# Antibody Fv substitutions against a Listeriaceae DUF7352 domain-containing protein

Target sequence: MNWKIYKYELEIKDSQTIDVPAESVVLSIKNQHEKPVLYVLSDLDCERKGYIRIECRGTGHPCTGTEPFEIVETVLLDDGNLVFHFFTHRMPIPYRQSIS

Starting Fv: VH: QVQLQQSGAELVRPGTSVKVSCKASGYLFELFYMEWIKQRPGQGLEWIGVINPRNDNTNYNEKFRVKATLTADKSSSTAYMQLSSLTSDDSAVYFCARQPTFYWGQGTLVTVSA VL: DIVMTQAAPSVPVTPGESVSISCRSSKSLVDSFGYTNLFWFLQRPGQSPQVLIYRVTDRDSGVPDRFSGSGSGTAFTLRISRVEAEDVGVYYCMQDTFDPVTFGSGTRLEIK

Backbone model:
């Protein structure tokens, strides 16, 4: 095992995925230099590919499609004038859709 | 190395309950989801459900929602599946498997016999 | 529920030859992010299932390159070249795009 922490800049949009090793754990989402950044602990010896699903919503906006996530991180940008709430799981889990 | 050690074979009577254990080692137990899968002899595989050991959240295949109860004990790094109101249709081998890399336990044979 | 169909319950093969195993789904397995979550498993006699292929084509760690996956949408194929004695077992496809997870009925590989 060869565990290291990587960071990934996130886009400001409702939904995105970040490609990571399957053996990965989300640590946090923070503001770094006015960008939301995802921090991930990954086993670099893991060759299996996985992904992390990220949802993002603004304060007061509809939150459909954000339940039930394990992690919610609020990121303040532009000296607090922009507030974004990011939703994700602790690990890369399959996105299992409803048929309907 | 990741290992999932399941409890031994069970011979039980109809109408009773059984609890199968899956002891995990070689990783941080609460960080990864645990799946459960049923295999009847000579038949295919059926997904029972999944548990998140960190917060005990579960999602069940509707076929098993009343039949199976998934739990986890972080202090012993052990996942459990309880099957209730046993019938002959519940006779099968049951596997635990860890997401996302699908490491499998060795399986537990449950035999329901009158 | 998504039905996974493996039309052949068994396929015979001569050691050293190649074989293909088919799997079809009742609905496209492409999710809303563009991933196709189709797996192939091998269950050797007396053993637990083992992942061979994920995402249709990606080999799991330690799986020999004589195993290859192909297909898209609703039709998928596992190809095994230069079949060896240890390849004997039952091959299952599985979809992980839709809740609940569903498996094919399996295809048993027989060495002549």
């Amino acid at each position: 095992m060869n565990w290291k922490i990587y960071k990934y800049e996130l886009e400001i949009k409702d939904s995105q995925t970040i490609d990571v090793p399957a053996e990965s754990v989300v640590l946090s989402i923070k503001n770094q230099h006015e960008k939301p950044v995802l921090y991930v602990l990954s086993d670099l010896d893991c060759e299996r590919k996985g992904y992390i699903r990220i949802e993002c919503r603004g304060t007061g906006h509809p939150c459909t499609g954000t339940e039930p996530f394990e992690i919610v991180e609020t990121v303040l940008l532009d000296d607090g004038n922009l507030v974004f709430h990011f939703f994700t799981h602790r690990m890369p889990i399959p996105y299992r859709q409803s048929i309907s | 190395q990741v290992q999932l050690q399941q409890s031994g074979a069970e011979l039980v009577r109809p109408g009773t309950s059984v609890k199968v254990s899956c002891k995990a080692s070689g990783y941080l137990f609460e960080l990864f989801y645990m799946e459960w899968i049923k295999q009847r002899p000579g038949q295919g595989l059926e997904w029972i459900g999944v548990i998140n050991p960190r917060n005990d959240n579960t999602n069940y295949n509707e076929k098993f929602r009343v039949k199976a109860t998934l739990t986890a004990d972080k202090s012993s790094s052990t996942a459990y599946m309880q099957l209730s109101s046993l019938t002959s249709d519940d006779s099968a081998v049951y596997f635990c498997a860890r997401q996302p890399t699908f490491y499998w336990g060795q399986g537990t044979l449950v035999t329901v016999s009158a | 529920d998504i039905v996974m169909t493996q039309a052949a319950p068994s396929v015979p093969v001569t050691p050293g030859e190649s074989v293909s195993i088919s799997c079809r789904s009742s609905k496209s397995l492409v999710d809303s992010f563009g991933y196709t979550n189709l797996f192939w498993f091998l269950q050797r006699p007396g053993q637990s299932p083992q992942v061979l292929i994920y995402r249709v084509t990606d080999r799991d760690s330690g799986v020999p390159d004589r195993f290859s996956g192909s297909g898209s949408g609703t039709a998928f194929t596992l190809r095994i070249s230069r079949v060896e004695a240890e390849d004997v077992g039952v091959y299952y496809c599985m979809q992980d795009t839709f809740d609940p997870v569903t498996f094919g009925s399996g295809t048993r590989l027989e060495i002549k």

The site on this DUF7352 domain-containing protein combines strand residues, including Thr17, Asp19, Lys49, Tyr51 and Glu70, with loops bearing Glu23, Arg48 and the stretch from His89 to Ile99. Binder residues are marked VH or VL, and unmarked residues belong to the target. Numbering is sequential along each chain rather than by an antibody scheme.

All structures and outcomes here are a model's predictions, not laboratory measurements. Each mutant is built on and compared with the current lead, the best design up to that point.

## CDR-L3 and CDR-L1

VL p.Phe98Tyr adds a hydroxyl to a CDR-L3 ring that rests against Gln97 and Ile99. The substitution is predicted to strengthen binding, and this mutant becomes the current lead. The tyrosine keeps both contacts and also reaches Ser98. Its polar tip probably suits the mixed surface here, while the ring preserves the nonpolar packing.

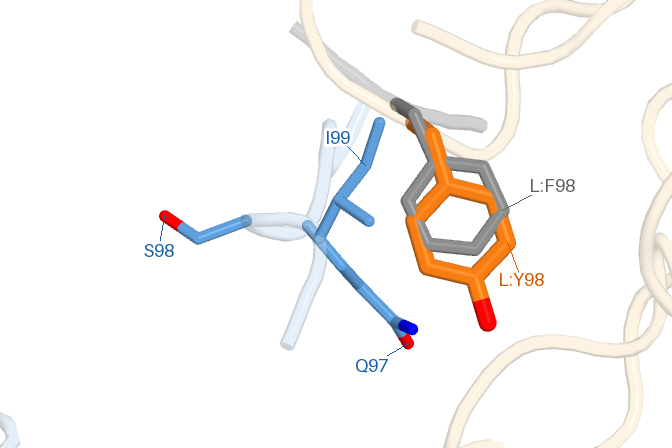
VL p.Phe98Tyr, with the old side chain in gray, the new one in orange, and target Gln97, Ser98 and Ile99 in blue. The close-ups each come from a single predicted structure, whose polar contacts are dashed; the text follows the consensus of the predictions, so the two can differ.

VL p.Tyr35Val and VL p.Asp96Ala are made together. The CDR-L1 tyrosine hydrogen-bonds to Thr17 and Asp19 and lies against Thr17 and Tyr51, while the CDR-L3 aspartate touches Pro94 and forms a salt bridge with Arg96. Predicted binding is greatly reduced. The model cannot place this mutant reliably, so its contacts are unknown. Removing polar groups from two patches may be responsible, but the effects cannot be separated.

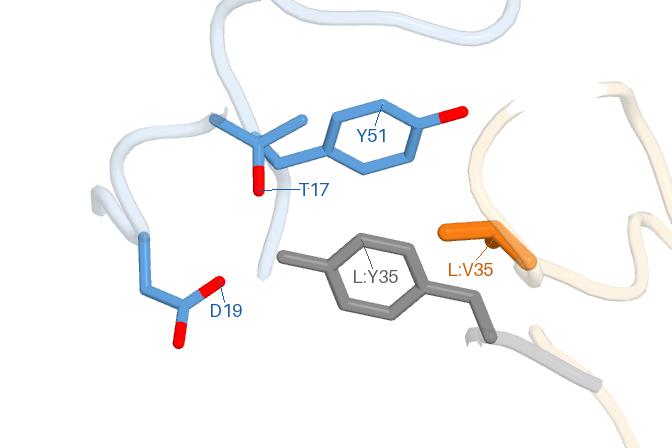
VL p.Tyr35Val with target Thr17, Asp19 and Tyr51.

## The VH loops near Glu70 and Arg90

VH p.Arg54Lys changes a CDR-H2 arginine that sits near the similarly charged Arg90. Predicted binding is essentially unchanged. Lysine also puts a positive charge beside Arg90, so any repulsion presumably persists.

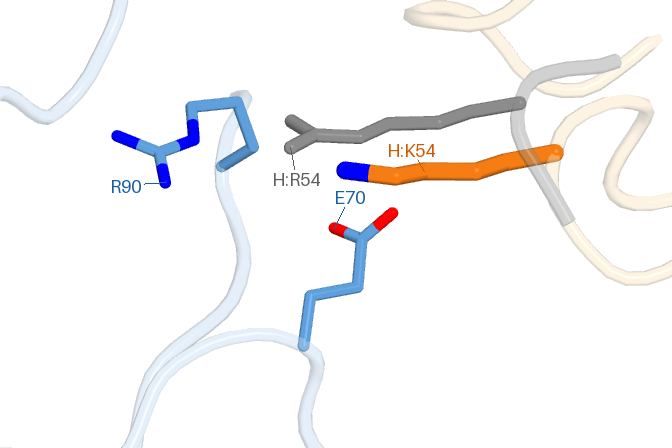
VH p.Arg54Lys with target Glu70 and Arg90.

In CDR-H1, VH p.Tyr33Arg replaces a ring that lies against Met91 and Ile93. The mutant ranks about level with the current lead and is not kept. Arginine retains Ile93 and gives up Met91, gaining a salt bridge to Glu70 and a hydrogen bond to His89. The new polar bonds may simply offset the lost packing.

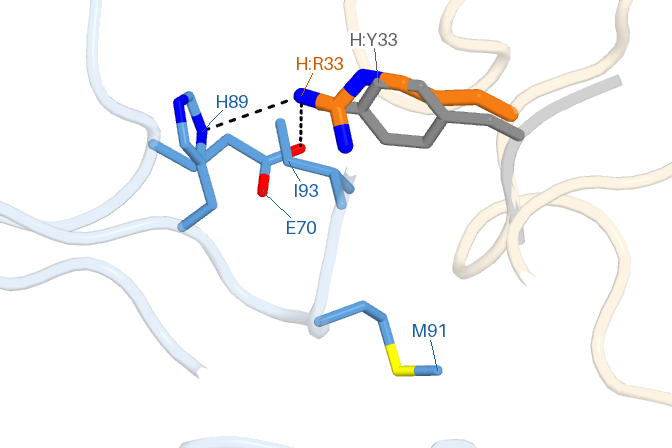
VH p.Tyr33Arg with target Glu70, His89, Met91 and Ile93.

## The VL tyrosines facing Ile99 and Thr17

VL p.Tyr98Trp enlarges the ring that covers Gln97, Ser98 and Ile99. There is no clear change in predicted binding, and tyrosine stays. Tryptophan meets the same residues, although VL Arg55 loses touch with Lys49. The extra ring area apparently finds little more to cover.

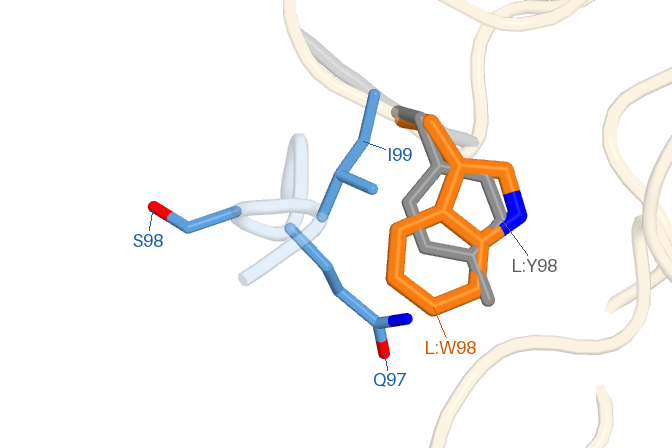
VL p.Tyr98Trp with target Gln97, Ser98 and Ile99.

VL p.Tyr98Arg exchanges the same ring on Gln97, Ser98 and Ile99 for a flexible, charged chain. This mutant ranks worse. The arginine finds no stable partner and the binding pose shifts: VH Tyr33 leaves Ile93 for Glu70 and Arg96, VH Phe32 reaches Trp3, and VH Asn52 and VH Gln99 lose Glu70 and Pro94, respectively. An aromatic side chain here seems to help hold the target loop in register.

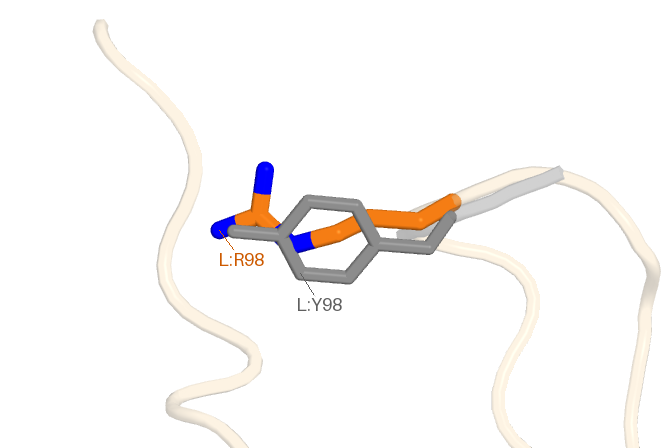
VL p.Tyr98Arg, with the old binder laid onto the new pose and no target residue near enough to draw.

VL p.Tyr35Phe removes the hydroxyl from the tyrosine that hydrogen-bonds to Thr17 and Asp19 and leans on Tyr51. The change is predicted to weaken binding. Phenylalanine keeps only the Tyr51 contact. Elsewhere, VL Asp31 gains a hydrogen bond to Tyr51, while VH Gln99 loses Pro94 and VL Arg55 loses Lys49. Since the ring is retained, the missing hydroxyl bonds are the likeliest cause.

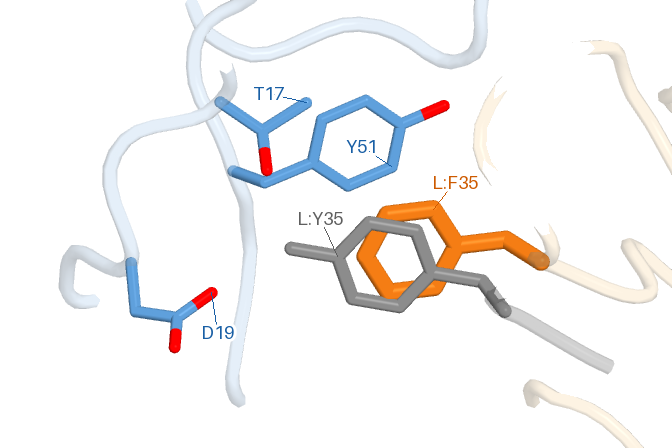
VL p.Tyr35Phe with target Thr17, Asp19 and Tyr51.

## CDR-H1 and CDR-H3

VH p.Phe32Ile is paired with VH p.Thr101His. The phenylalanine contacts Glu23 and Met91; the threonine sits against Glu23 and Arg48, with a hydrogen bond to the former and a backbone hydrogen bond to the latter. Predicted binding stays about the same, and neither substitution is carried forward. Both positions lose Glu23, but isoleucine keeps Met91, and histidine touches Arg48 and bonds to the Lys49 backbone. New packing of VH Leu31 on Met91 and VH Tyr103 on Arg48 may help compensate.

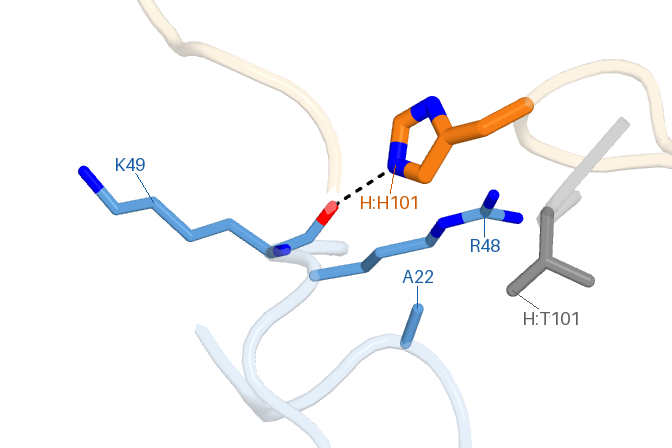
VH p.Thr101His with target Ala22, Arg48 and Lys49, the old binder laid onto the new pose.

VH p.Gln99Phe puts an aromatic ring where a CDR-H3 glutamine meets Pro94. The mutant ranks far worse. Phenylalanine touches both Pro94 and Ile93, so the contacts do not explain the drop. The position may have trouble accommodating a rigid ring, or may benefit from a polar amide.

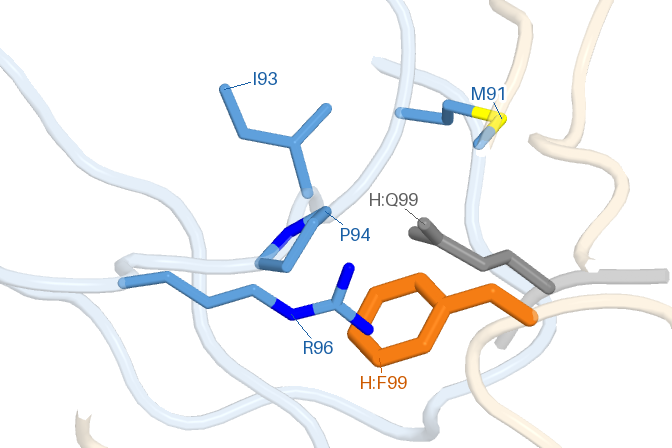
VH p.Gln99Phe with target Met91, Ile93, Pro94 and Arg96.

## VL contacts with Gln97 and Lys49

VL p.Thr97Asn alters a CDR-L3 residue whose backbone hydrogen-bonds to the backbone of Gln97. Predicted binding is effectively unchanged, so threonine remains. The bond survives, as is plausible for one that uses no side-chain atoms. Nearby, VL Asp31 gains Tyr95, while VL Ser32 loses a hydrogen bond to Gln97 and VL Tyr98 loses Ser98.

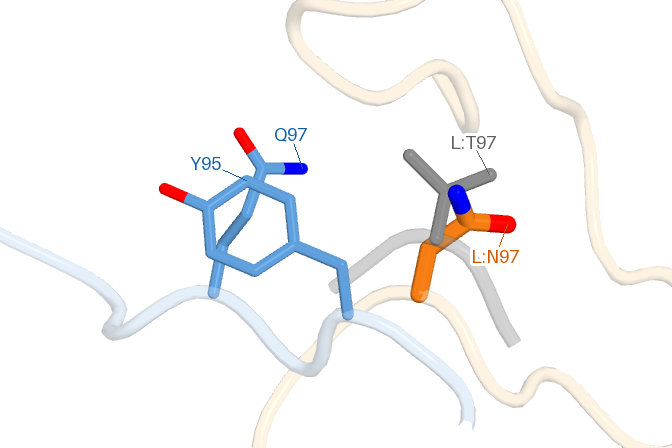
VL p.Thr97Asn with target Tyr95 and Gln97.

VL p.Asp58Glu lengthens the CDR-L2 acid that forms a salt bridge with Lys49. It ranks about the same as the current lead and is not adopted. Glutamate keeps the bridge and adds packing against the lysine, suggesting that either length delivers the charge adequately.

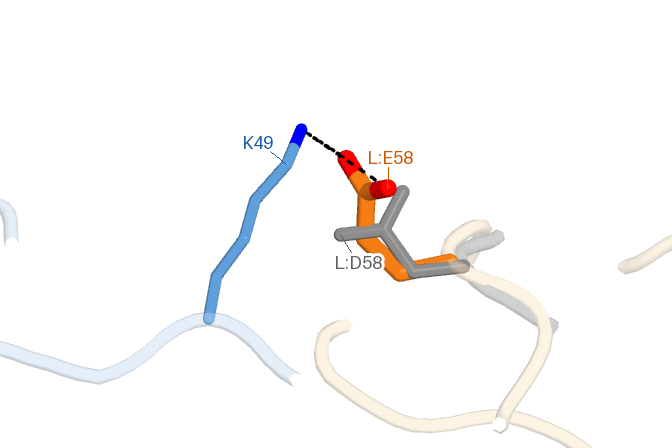
VL p.Asp58Glu with target Lys49.

## The VL loops along Pro94 to Ile99

VL p.Asp96Asn is combined with VL p.Tyr98Arg. The aspartate contacts Pro94 and pairs with Arg96, and the tyrosine spans Gln97 to Ile99. Together they are predicted to weaken binding greatly. Asparagine touches Arg96 without a polar bond, and the new arginine has no lasting contact. VH Gln99 loses Pro94, VL Ile2 loses Ile99, and VH Tyr33 trades Ile93 for Tyr95 and Ile99. The drop exceeds that of VL p.Tyr98Arg alone, suggesting an added cost from asparagine in this background.

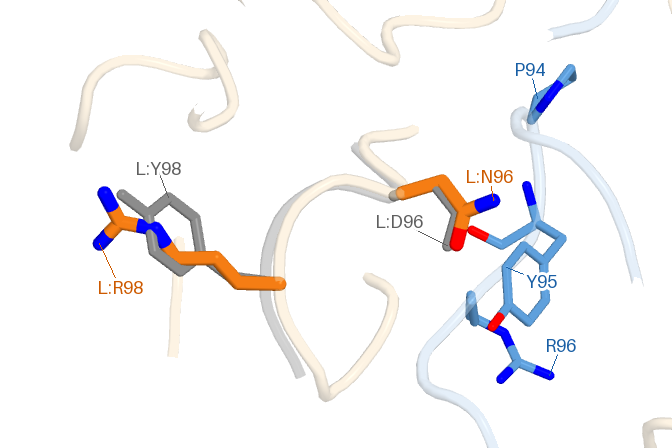
VL p.Asp96Asn and VL p.Tyr98Arg with target Pro94, Tyr95 and Arg96, the old binder laid onto the new pose.

VL p.Phe33Thr and VL p.Tyr98Thr replace two rings, the first lying across Ser15, Gln16, Thr17, Arg53 and Tyr95, the second across Gln97 to Ile99. Predicted binding is sharply reduced. VL Thr33 reaches only Arg53, and VL Thr98 holds nothing consistently. The Fv shifts, losing VH contacts with Glu70, Ile93 and Pro94 and gaining others with Trp3 and Ile99. Threonine is probably too small to replace such broad packing, though each substitution's share is unknown.

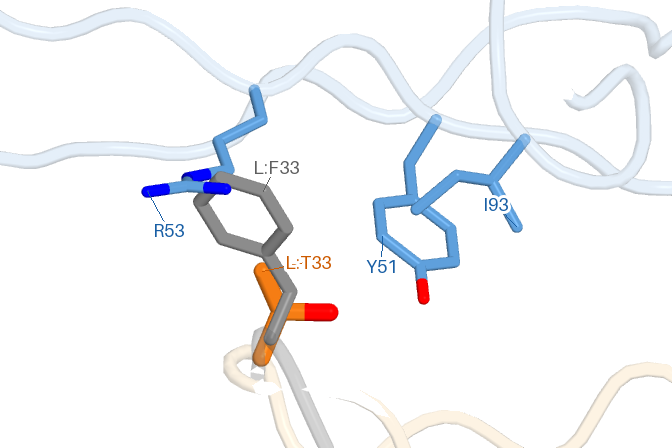
VL p.Phe33Thr with target Tyr51, Arg53 and Ile93, the old binder laid onto the new pose.

## Around Glu47, Tyr51 and Arg96

VL p.Ser61Asp comes with VL p.Val101Ser. The original serine only grazes Glu47, and the valine rests against Arg96. The pair ranks worse. VL Asp61 brings a negative charge close to Glu47, and VL Ser101 scarcely reaches Arg96. Among other changes, VH Trp47 picks up Arg96 and VH Thr101 loses its packing against Arg48. Charge repulsion, lost packing or both could account for the result.

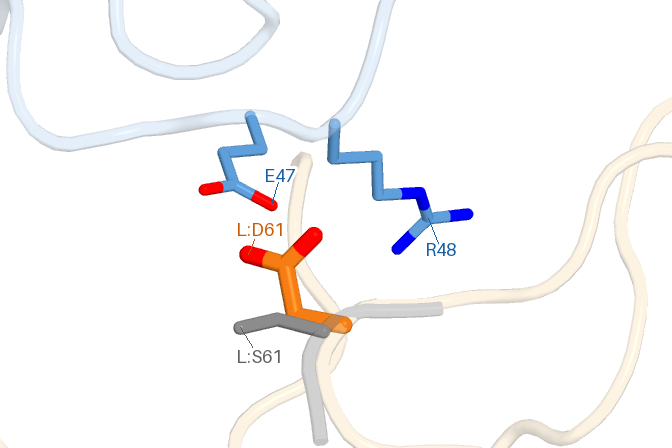
VL p.Ser61Asp with target Glu47 and Arg48.

VL p.Asp31Lys reverses the charge of a CDR-L1 residue that makes only glancing contact with Tyr51 and Gln97 in the current lead. Predicted binding is much reduced. No dependable pose emerges, so contacts cannot supply an explanation. A long, positive side chain may be unwelcome in a loop that faces Arg53, or the aspartate may help shape that loop.

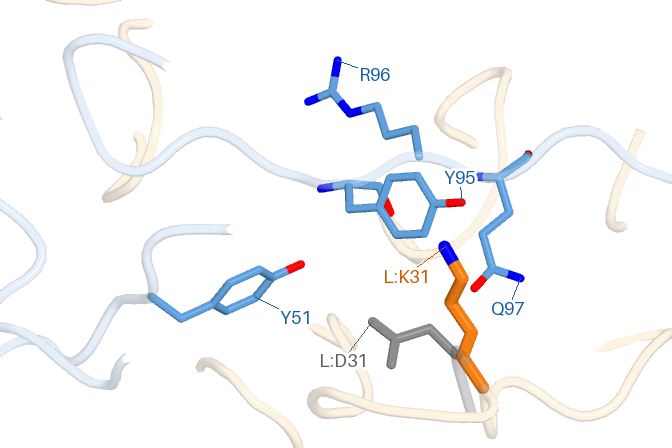
VL p.Asp31Lys with target Tyr51, Tyr95, Arg96 and Gln97, the mutant laid onto the earlier design's pose.

VH p.Phe102Trp enlarges a CDR-H3 ring that just brushes Arg48. The substitution is predicted to weaken binding. Tryptophan makes only marginal contact with Arg48 and Arg96. In CDR-L1, VL Ser32 loses a hydrogen bond to Gln97 and VL Phe33 loses Tyr95, while VL Asp31 gains a bond to Tyr51. The added bulk may act indirectly, by changing how VL sits against VH.

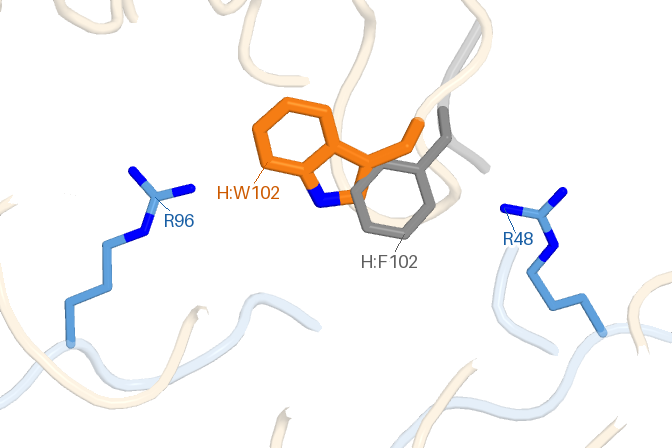
VH p.Phe102Trp with target Arg48 and Arg96.

VL p.Asn37Asp is made with VL p.Asp96Gln. The CDR-L1 asparagine has no regular target partner, while the CDR-L3 aspartate touches Pro94 and forms the salt bridge with Arg96. Predicted binding is improved, and the mutant becomes the current lead. VL Asp37 lightly touches Pro94, VL Gln96 keeps Pro94 and hydrogen-bonds to Arg96, and VL Asp31 now lies against Gln97. Glutamine's reach may allow a bond that asparagine did not make, and the new aspartate may preserve the local negative charge, but neither substitution is tested alone.

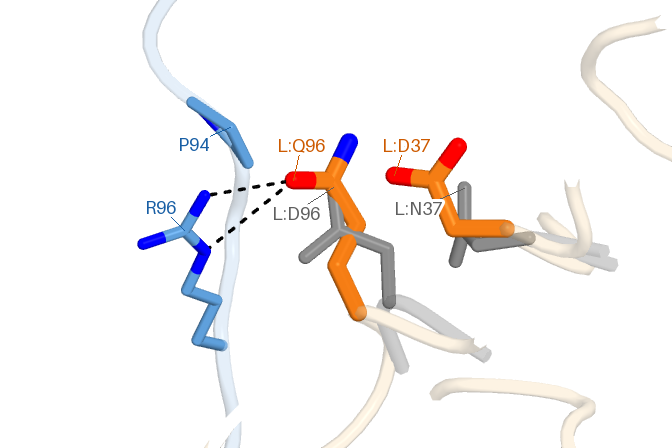
VL p.Asp96Gln and VL p.Asn37Asp with target Pro94 and Arg96.

## The whole interface

The best design overall carries VL p.Asn37Asp, VL p.Asp96Gln and VL p.Phe98Tyr, with VH unchanged. It ranks far better than the starting Fv, and its interface is predicted with moderate confidence.

Final Fv: VH: QVQLQQSGAELVRPGTSVKVSCKASGYLFELFYMEWIKQRPGQGLEWIGVINPRNDNTNYNEKFRVKATLTADKSSSTAYMQLSSLTSDDSAVYFCARQPTFYWGQGTLVTVSA VL: DIVMTQAAPSVPVTPGESVSISCRSSKSLVDSFGYTDLFWFLQRPGQSPQVLIYRVTDRDSGVPDRFSGSGSGTAFTLRISRVEAEDVGVYYCMQQTYDPVTFGSGTRLEIK

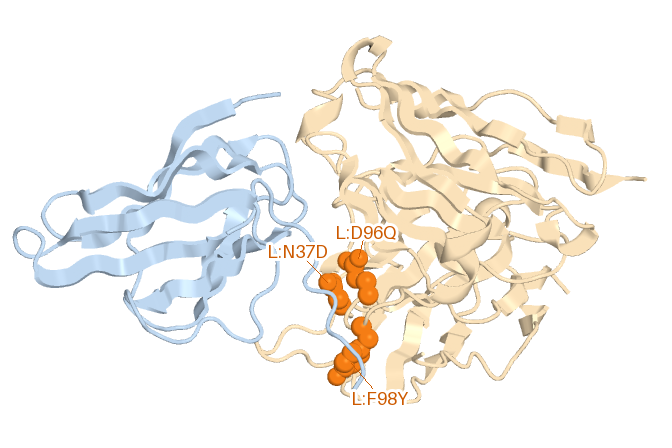
The final complex, with the target in pale blue, the binder in pale orange and the side chains that differ from the start as orange spheres.

The predictions favor a binder that holds the Pro94 to Ile99 loop and the neighboring strands together. At VL position 98 that means an aromatic ring, with tyrosine ahead of phenylalanine and tryptophan about equal to tyrosine. VL position 35 favors tyrosine, whose hydroxyl serves Thr17 and Asp19. Near Pro94 and Arg96, the best combination tried is VL Gln96 with VL Asp37. The broad packing of VL Phe33 and the contact of VL Val101 also look worth keeping, though the evidence comes only from double mutants.

Around this core, the modelled charges are complementary: VH Glu35 meets Arg96, VH Arg98 meets Glu23, VL Asp60 meets Arg48, and either acid at VL position 58 meets Lys49. VH positions 32, 33, 54 and 101 and VL position 97 tolerate the substitutions tried, without gain.

The predictions disfavor lysine at VL position 31, arginine at VL position 98, extra aromatic bulk at VH positions 99 and 102, and possibly an acid beside Glu47. They also favor keeping VL Asp31 and VH Phe102, even though both make little direct contact with the target.